# Fitting an antibody to a halobacterial ester cyclase

A lysine on a helix of our target, an ester cyclase from Halobacteria, offered a binder three things: a charged tip, a hydrocarbon stem and a backbone available for hydrogen bonding.

Here is the target: MLTDSETQIVDRYVEEILSDDNFAVADEILAPDFVIHGLQTLRGRESFIEVQSTVLRKAFPDLTFDVEDMFGDGNKVGVRATIRGTHQGEYLGIAATGRQVEVETTMILRVSDGQIEEVWPVMDSLTWFQQLGAVPTMDWQEEE

And here is the starting antibody Fv: VH: QVQLQESGPGLVKPSQTLSLTCSFSGFPFNNFDINIGWIRQPSGKGLEWLAYINVFGITTYNPSLKSRLTISKDTSKNQVSLKITSVTAADTAVYFCARALSAVAQYWGQGTLVTVSS VL: DIQMTQSTSSLSASVGDRVTITCRASQRISKYVAWYQQKPGKAVKLLIYYISLLRSGVPSRFSGSGSGTDYTLTISSLQQEDFATYFCQQHLSDPYTFGQGTKLEIK

Modelled complex:
């Protein structure tokens, strides 16, 4: 069952860290040995903050994570969310395109002692890179 | 532990091509947010970014030098190389290999001095 | 191209002093400023990025601030190991330009 404490810390993570870049509270929300297994595994609070600030936020200044569902069991919380943003800065060597991204993600978060210790997000990475124009869409056919 | 080690010729004559190699260890080069590349420091003070390459092989070059620069990678050898064609005395500098998150150089090699002397 | 200017090339101070090093961008660069420390014969060390985010392992006496075009690195109580050259960098867009450096010397 989802506890009030778990709901509160996960809501703070999604809203303050992921959507608002309030890194000043990262030590309250994230465990010292925090790990996130996203598109790449990032180990430690600093590695995560570095990617959020210098890569993701630079590329998508308006990036938000909008929670659609949340549930819990034991020390784990499940979240379904929608990631939204506009490609307004350099990302992976690709200059800003002005394209909008909108993809679904699910994440499992492990929470202990009022902090998030580990996150397993799964997102539609193919759609993400297709929306950015980095991967071709599956709508062409070679000449017969 | 992340380690970056530059190797280069030390002395190059004007008009030749300068070739540098960065051998790296202590991390897998499989993170697409990570760039490996080159920053130089001519005698005196300034740091000048030259080029980055990522795991996908996407390159970015300093536009003022782009026509003379080639950055490449050999993932199987954990190496990134830089070539600078048609060198002049202005290319005399200490050359640093760097590992960057986007453009923030988090790890630097010790640097290798290259002197262009006629 | 975005130019980064460190108007002070050299600064003298004593151990225990509060020191401020300044950097000016030729245009607004939001929060994409980093600070590096260089000592002779040593690898360059990243101290601060995103104006004010301290790299892990960097002492808390280092801090960064600024907005618009004006940015600062502050050392609150100077230590012996802090005598070095300090560079600012904009990391918003290529070419990723550096300031000319400010050498911090013992008084």
């Amino acid at each position: 069952m989802l506890t009030d404490s778990e709901t509160q810390i996960v809501d703070r993570y999604v809203e303050e860290i992921l959507s608002d870049d309030n890194f000043a509270v990262a030590d309250e929300i994230l465990a010292p040995d925090f790990v996130i297994h996203g598109l790449q595994t990032l180990r430690g609070r600093e590695s995560f903050i570095e990617v959020q600030s210098t890569v993701l936020r630079k590329a998508f200044p308006d990036l938000t994570f909008d929670v659609e569902d949340m549930f819990g069991d034991g020390n784990k919380v499940g979240v379904r969310a929608t990631i939204r943003g506009t490609h307004q800065g350099e990302y992976l060597g690709i200059a800003a395109t002005g394209r909008q991204v909108e993809v679904e993600t699910t994440m499992i978060l492990r929470v202990s002692d009022g902090q998030i210790e580990e996150v397993w997000p799964v997102m539609d990475s193919l759609t993400w890179f297709q929306q950015l124009g980095a991967v071709p869409t599956m709508d062409w056919q070679e000449e017969e | 532990q992340v380690q970056l080690q530059e190797s280069g010729p030390g002395l190059v004559k004007p008009s030749q091509t300068l070739s540098l190699t960065c051998s790296f260890s202590g991390f897998p080069f499989n993170n697409f947010d990570i760039n490996i590349g080159w920053i130089r420091q001519p005698s005196g003070k300034g740091l000048e970014w030259l080029a980055y390459i990522n795991v996908f092989g996407i390159t970015t070059y300093n536009p003022s030098l782009k026509s003379r620069l080639t950055i490449s990678k050999d993932t199987s050898k954990n190496q990134v190389s830089l070539k600078i064609t048609s060198v002049t005395a202005a290319d005399t500098a200490v050359y640093f290999c760097a590992r960057a998150l986007s453009a923030v150089a988090q790890y630097w090699g010790q640097g290798t001095l290259v002197t262009v002397s006629s | 191209d975005i130019q980064m200017t460190q108007s002070t090339s050299s600064l003298s101070a004593s151990v225990g002093d509060r020191v401020t090093i300044t950097c000016r961008a030729s245009q607004r660069i939001s929060k994409y400023v980093a600070w590096y420390q260089q000592k002779p014969g040593k690898a360059v060390k990243l101290l601060i990025y995103y104006i004010s985010l301290l790299r892990s392992g960097v002492p808390s006496r280092f801090s960064g601030s600024g907005s618009g075009t004006d940015y600062t690195l502050t050392i609150s109580s100077l230590q012996q190991e802090d005598f070095a050259t300090y560079f600012c960098q904009q990391h918003l867009s290529d070419p990723y330009t550096f300031g000319q450096g400010t050498k911090l010397e013992i008084k």

Every structure and binding verdict here was computed, and none was tested by experiment. Numbering runs sequentially along each chain; binder residues carry VH or VL, and unprefixed residues belong to the target.

At the start, both chains met that lysine, Lys58. CDR-H3 lay against Glu50, Val51, Thr54 and Val55, with CDR-L2 beside Phe23 and CDR-H1 beside Leu92. Each round was compared with the baseline, the best design up to that point.

## Round 1

VL Tyr50→Asp + VL Ser56→Arg sharply decreased predicted affinity. In CDR-L2, the tyrosine had rested against Phe23 and Ser53, and the serine had hydrogen-bonded to Glu46. The variant could not be placed reliably. Trading a ring for a charge beside Phe23 seemed costly, although the mutations were not separated.

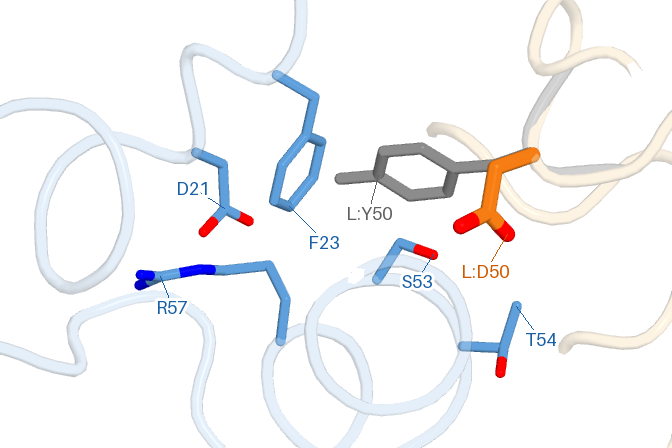
VL Tyr50→Asp is laid onto the earlier pose, with the old side chain gray, the new one orange and target residues, including Phe23 and Ser53, blue. These views use one predicted model apiece and draw its polar contacts as dashes; the text follows the consensus of the predictions, so the two can differ.

## Round 2

Modelled affinity after VH Phe32→Pro + VL Leu54→Tyr stood below the baseline's. The CDR-H1 phenylalanine had contacted Leu39 and Leu92, while the CDR-L2 leucine only grazed Glu46. No dependable pose emerged, but proline may have distorted its loop.

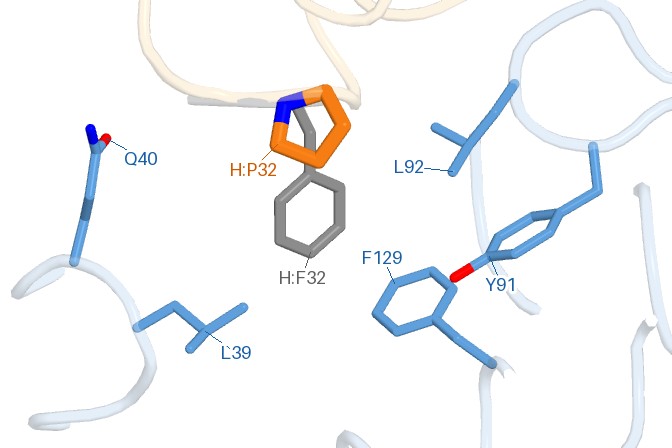
VH Phe32→Pro is shown near target Leu39, Gln40 and Leu92.

## Round 3

For VH Asn30→Asp + VH Phe32→Val + VL Tyr32→His, the computed verdict was strongly favorable, and all three were carried forward. VH position 30 still brushed Gln40. The valine kept Leu92 but let go of Leu39, and the CDR-L1 histidine stayed against Lys58 without the tyrosine's hydrogen bond to its backbone.

The gains appeared elsewhere: VL Tyr50 reached Arg57, and VL Leu53 reached Phe23. Perhaps smaller side chains let the Fv settle differently, but no single mutation could be credited.

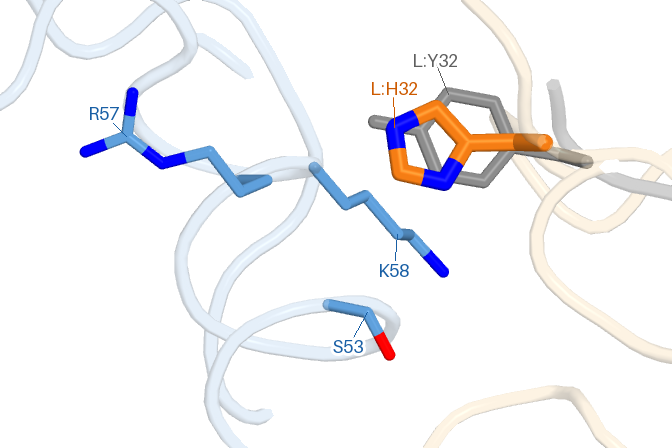
VL Tyr32→His is shown with target Ser53, Arg57 and Lys58.

## Round 4

Relative to the baseline, VL His91→Val made the predicted interaction stronger, and it was kept. This CDR-L3 residue gave up Thr54 but retained its backbone hydrogen bond to Lys58. VH Leu101 took over contact with Thr54 from VL Tyr49, VH Ser102 replaced VL Tyr96 in bonding to Glu90, and VL Ser56 bonded to Glu46. The compact valine may have left CDR-H3 room to adjust.

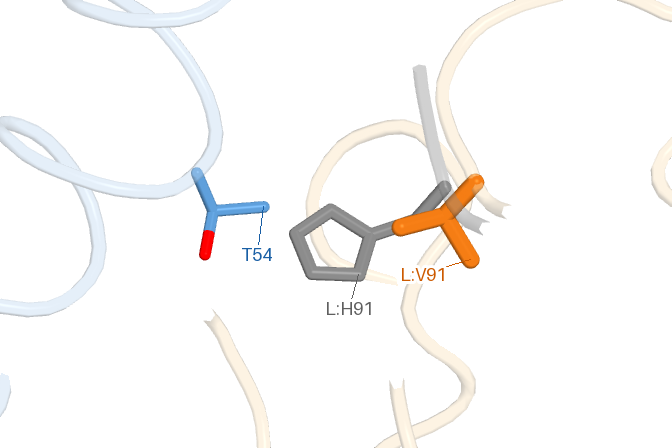
VL His91→Val is shown beside target Thr54.

## Round 5

Next came VL Arg55→His + VL Val91→Ile, and the result was a much looser binder in the prediction. The CDR-L2 histidine skimmed Glu46, as the arginine had, and also Glu50. The isoleucine preserved the backbone bond to Lys58. Glu90 switched back to VL Tyr96, and VL Ser56 lost a hydrogen bond to Glu46. These modest shifts did not readily explain so large a drop.

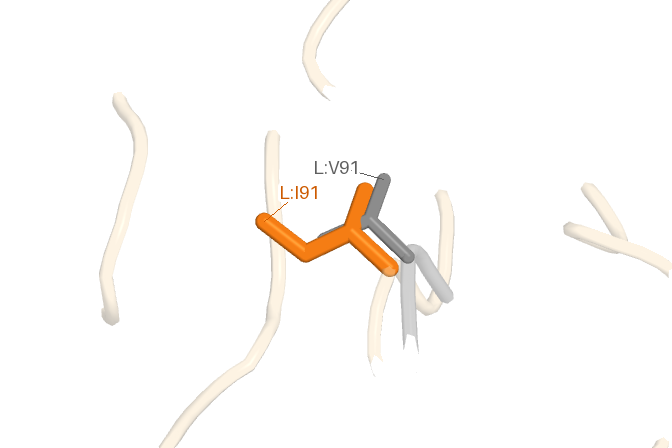
VL Val91→Ile is shown with no target residue close enough to draw.

## Round 6

VL Leu53→Ile + VL Ser56→Thr left predicted affinity about the same, so the baseline stayed. Packing against Phe23 and hydrogen bonding to Glu46 both faded to glancing contacts. This stretch of CDR-L2 apparently tolerated similar side chains, though the contacts alone would have suggested a loss.

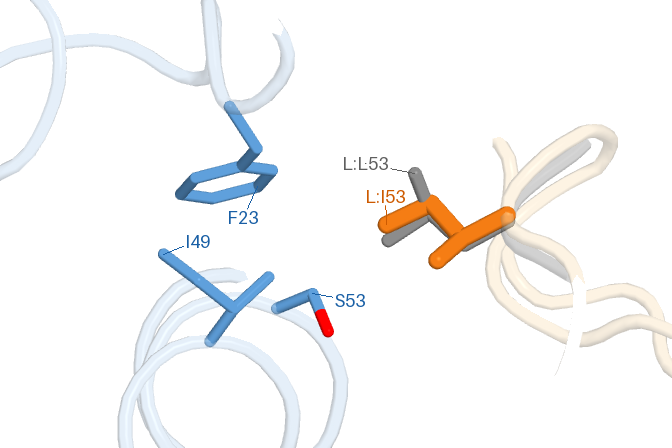
VL Leu53→Ile is shown with target Phe23, Ile49 and Ser53.

## Round 7

After VH Val104→Tyr, computed affinity fell below the baseline's. Both side chains met Thr54 from CDR-H3, and VL Tyr49 regained contact there. However, VH Leu101 lost Thr54, and VH Ser102 lost its bond to Glu90. The bulky ring probably displaced its loop neighbors.

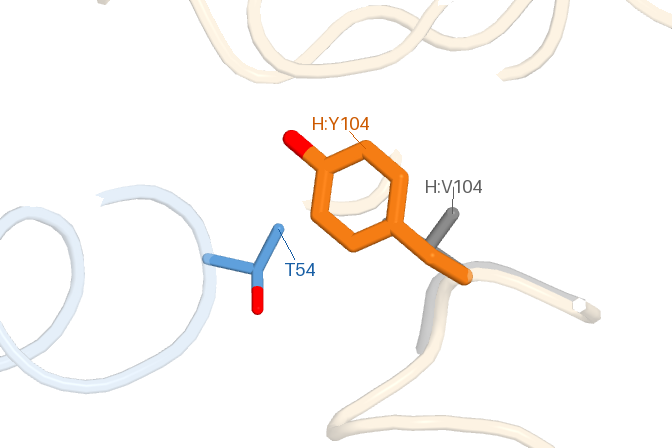
VH Val104→Tyr is shown beside target Thr54.

## Round 8

For VH Gln106→Thr + VL Tyr50→Pro, the modelled verdict was strongly unfavorable, with no trustworthy pose. The CDR-H3 glutamine had hydrogen-bonded to Glu50. The tyrosine had bonded to Asp21 while lying against Phe23, Ser53 and Arg57. Threonine is shorter and proline lacks an aromatic face, so either could have hurt.

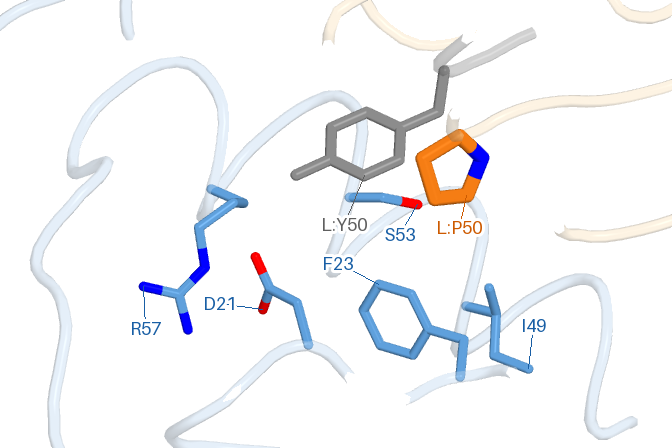
VL Tyr50→Pro is shown among target Asp21, Phe23, Ser53 and Arg57.

## Round 9

Compared with the baseline, VH Asp33→Glu + VL Tyr49→Gly + VL Leu54→Ile made the predicted interaction far weaker. The CDR-H1 aspartate had contacted Val55, the framework tyrosine had covered Glu50, and the leucine had brushed Glu46. The new arrangement was uncertain, leaving the gap opened by glycine as just one plausible cause.

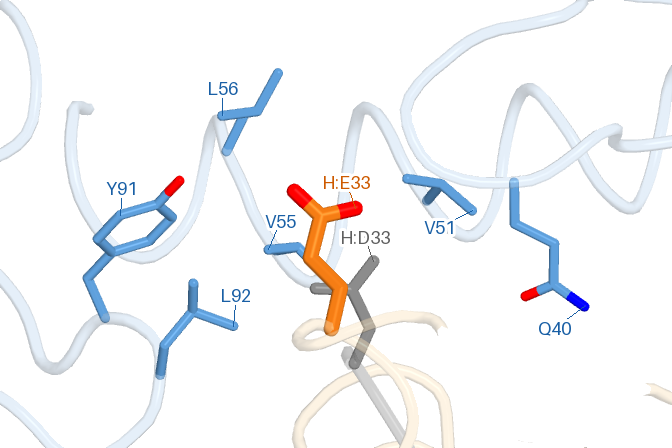
VH Asp33→Glu is shown near target Gln40, Val55 and Leu92.

## Round 10

With VH Ala103→Glu + VL Tyr49→Leu, the Fv was expected to bind far more loosely, and its placement was unreliable. The CDR-H3 alanine had just reached Lys58. Glutamate might attract a lysine, but it needs much more room, and leucine may have been a poor substitute for the ring against Glu50.

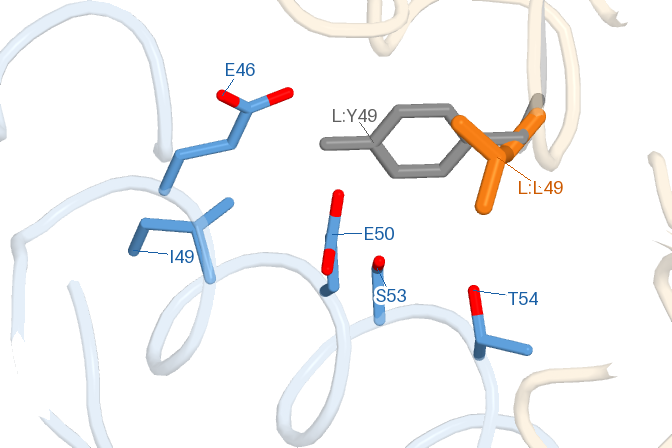
VL Tyr49→Leu is laid onto the earlier pose near target Glu50 and Thr54.

## Round 11

VH Ile58→Thr + VL Leu53→Lys + VL Leu92→Asp greatly reduced computed affinity. The original side chains, in CDR-H2, CDR-L2 and CDR-L3, had rested on Gly93, Phe23 and Lys58, respectively. No clear pose remained, and making all three polar or charged presumably removed useful hydrophobic contact.

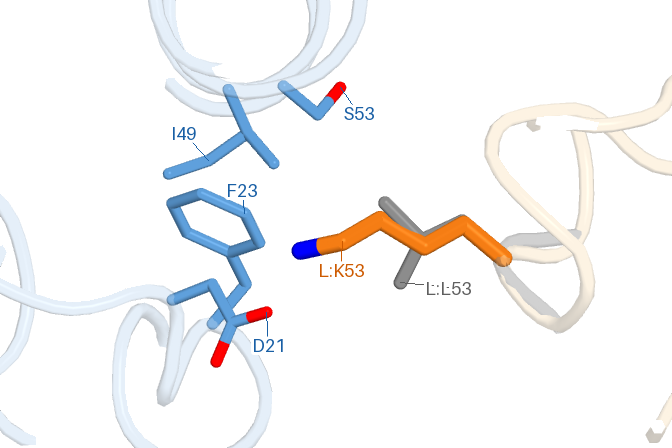
VL Leu53→Lys is laid onto the earlier pose near target Asp21 and Phe23.

## Round 12

Predicted affinity after VH Asp33→Thr + VH Ile58→Leu + VL Leu54→Ala stood roughly level with the baseline's, and none was kept. Threonine held Val55 and added Leu92, while the new leucine left Gly93 and only skimmed Leu92 and Ile94. VL position 54 still grazed Glu46, and VL Arg55 gained a salt bridge to Glu50. Gains and losses may have cancelled.

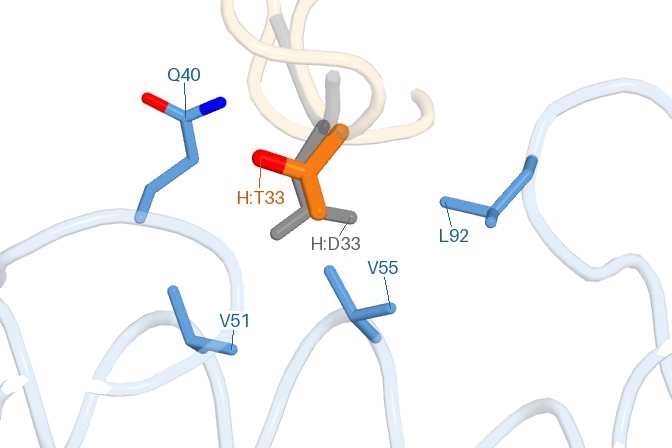
VH Asp33→Thr is shown with target Gln40, Val55 and Leu92.

## Round 13

For VH Val32→Ile + VL Ser56→Leu, the computed verdict was favorable, and both entered the baseline. Isoleucine stayed against Leu92 and added a backbone hydrogen bond to Gln40. Leucine kept the backbone bond to Glu46 and replaced serine's side-chain bond with packing. Extra nonpolar surface may have helped at either position.

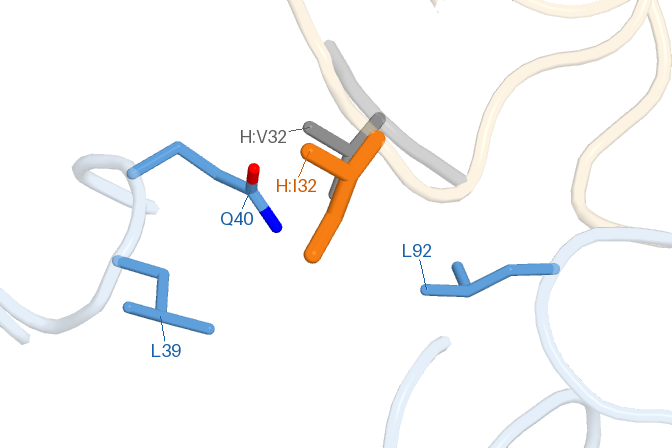
VH Val32→Ile is shown with target Leu39, Gln40 and Leu92.

## Round 14

Against that baseline, VL Tyr49→Trp + VL Tyr50→Arg + VL Tyr96→Trp made the modelled interaction much weaker, with no credible pose. These tyrosines had engaged Glu50, the Asp21 and Phe23 patch, and Glu90, respectively. Tryptophan is larger and lacks the hydroxyl, while arginine may have been repelled by Arg57.

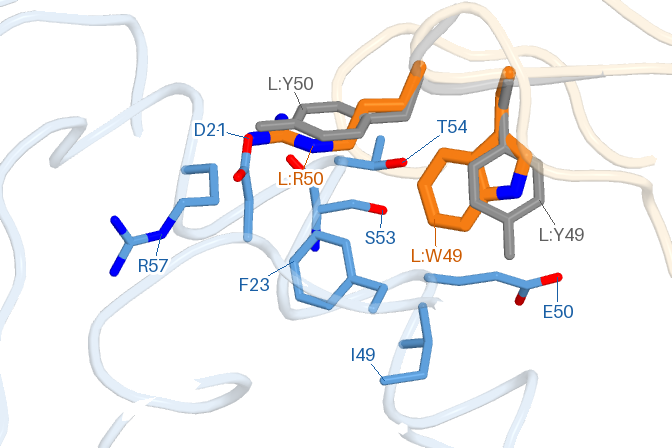
VL Tyr50→Arg + VL Tyr49→Trp are laid onto the earlier pose near target Phe23, Glu50 and Arg57.

## Round 15

Then came VH Leu101→Lys + VL Arg55→Lys, giving a far looser predicted binder that could not be positioned with confidence. The leucine had nestled among Glu50, Val51, Thr54 and Val55, whereas the arginine hardly met Glu46. Burying a charge beside the valines seemed the likelier problem.

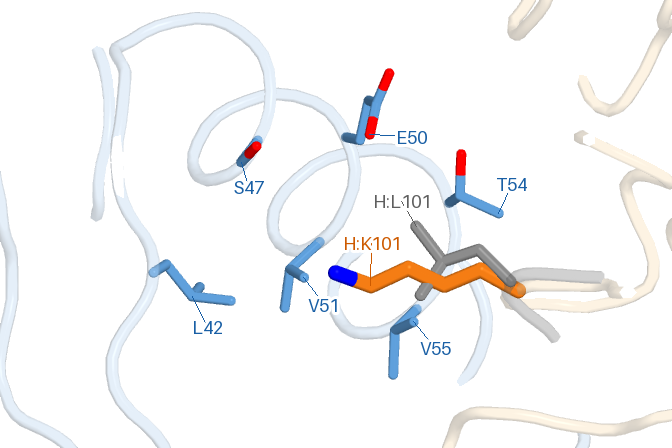
VH Leu101→Lys is laid onto the earlier pose near target Glu50, Val51 and Val55.

## Round 16

VH Leu101→His decreased predicted affinity. Histidine hydrogen-bonded to Glu50 and kept Val51, but lost Thr54 and Val55. Elsewhere, VH Asp33 gained Val51 and VL Leu92 left Lys58. The polar bond apparently did not repay the lost packing.

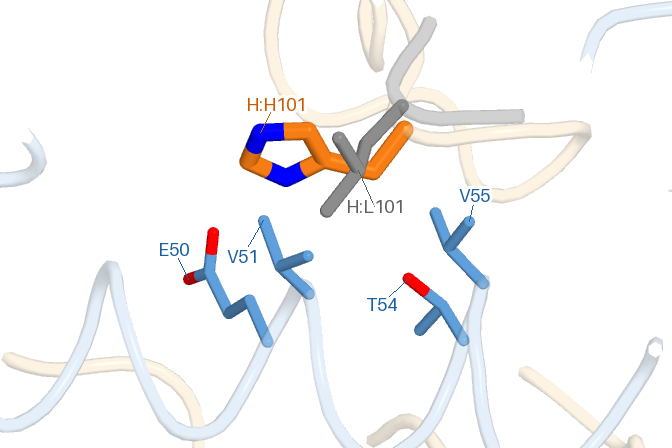
VH Leu101→His is shown with target Glu50, Val51, Thr54 and Val55.

## What the predictions favored

The best design came from round 13 and was predicted to bind far better than the start. It carried VH Asn30→Asp + VH Phe32→Ile + VL Tyr32→His + VL Ser56→Leu + VL His91→Val.

Here is its sequence: VH: QVQLQESGPGLVKPSQTLSLTCSFSGFPFDNIDINIGWIRQPSGKGLEWLAYINVFGITTYNPSLKSRLTISKDTSKNQVSLKITSVTAADTAVYFCARALSAVAQYWGQGTLVTVSS VL: DIQMTQSTSSLSASVGDRVTITCRASQRISKHVAWYQQKPGKAVKLLIYYISLLRLGVPSRFSGSGSGTDYTLTISSLQQEDFATYFCQQVLSDPYTFGQGTKLEIK

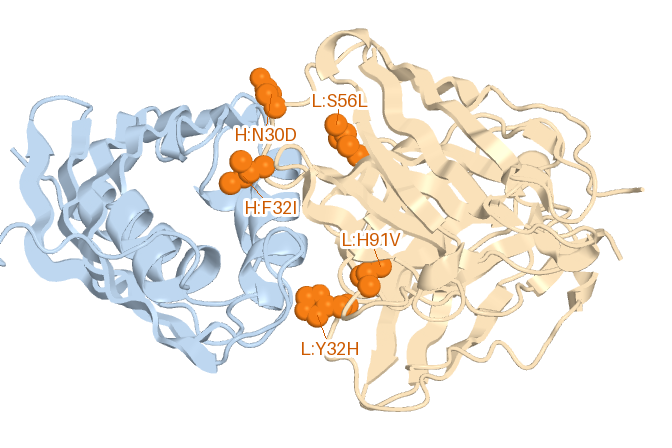
The final complex is shown with the target pale blue, the binder pale orange and side chains differing from the start as orange spheres.

So what did this target want? Along its helix, the predictions favored aliphatic side chains: VH Leu101 over histidine and VH Val104 over tyrosine. Near Lys58, they preferred compact VL Val91, bonding through its backbone. Single mutations supported each of these choices.

Combined mutations gave less direct evidence for the rest. The predictions favored keeping VL Tyr49 against Glu50, VL Tyr50 across Asp21 and Phe23, and hydrogen-bonding partners for Glu50 and Glu90, such as VH Gln106 and VL Tyr96. At the edges, they favored aliphatic residues at VH 32, VL 53 and VL 56. They argued against prolines in the contact loops, charges on hydrophobic contacts and extra bulk beside Thr54.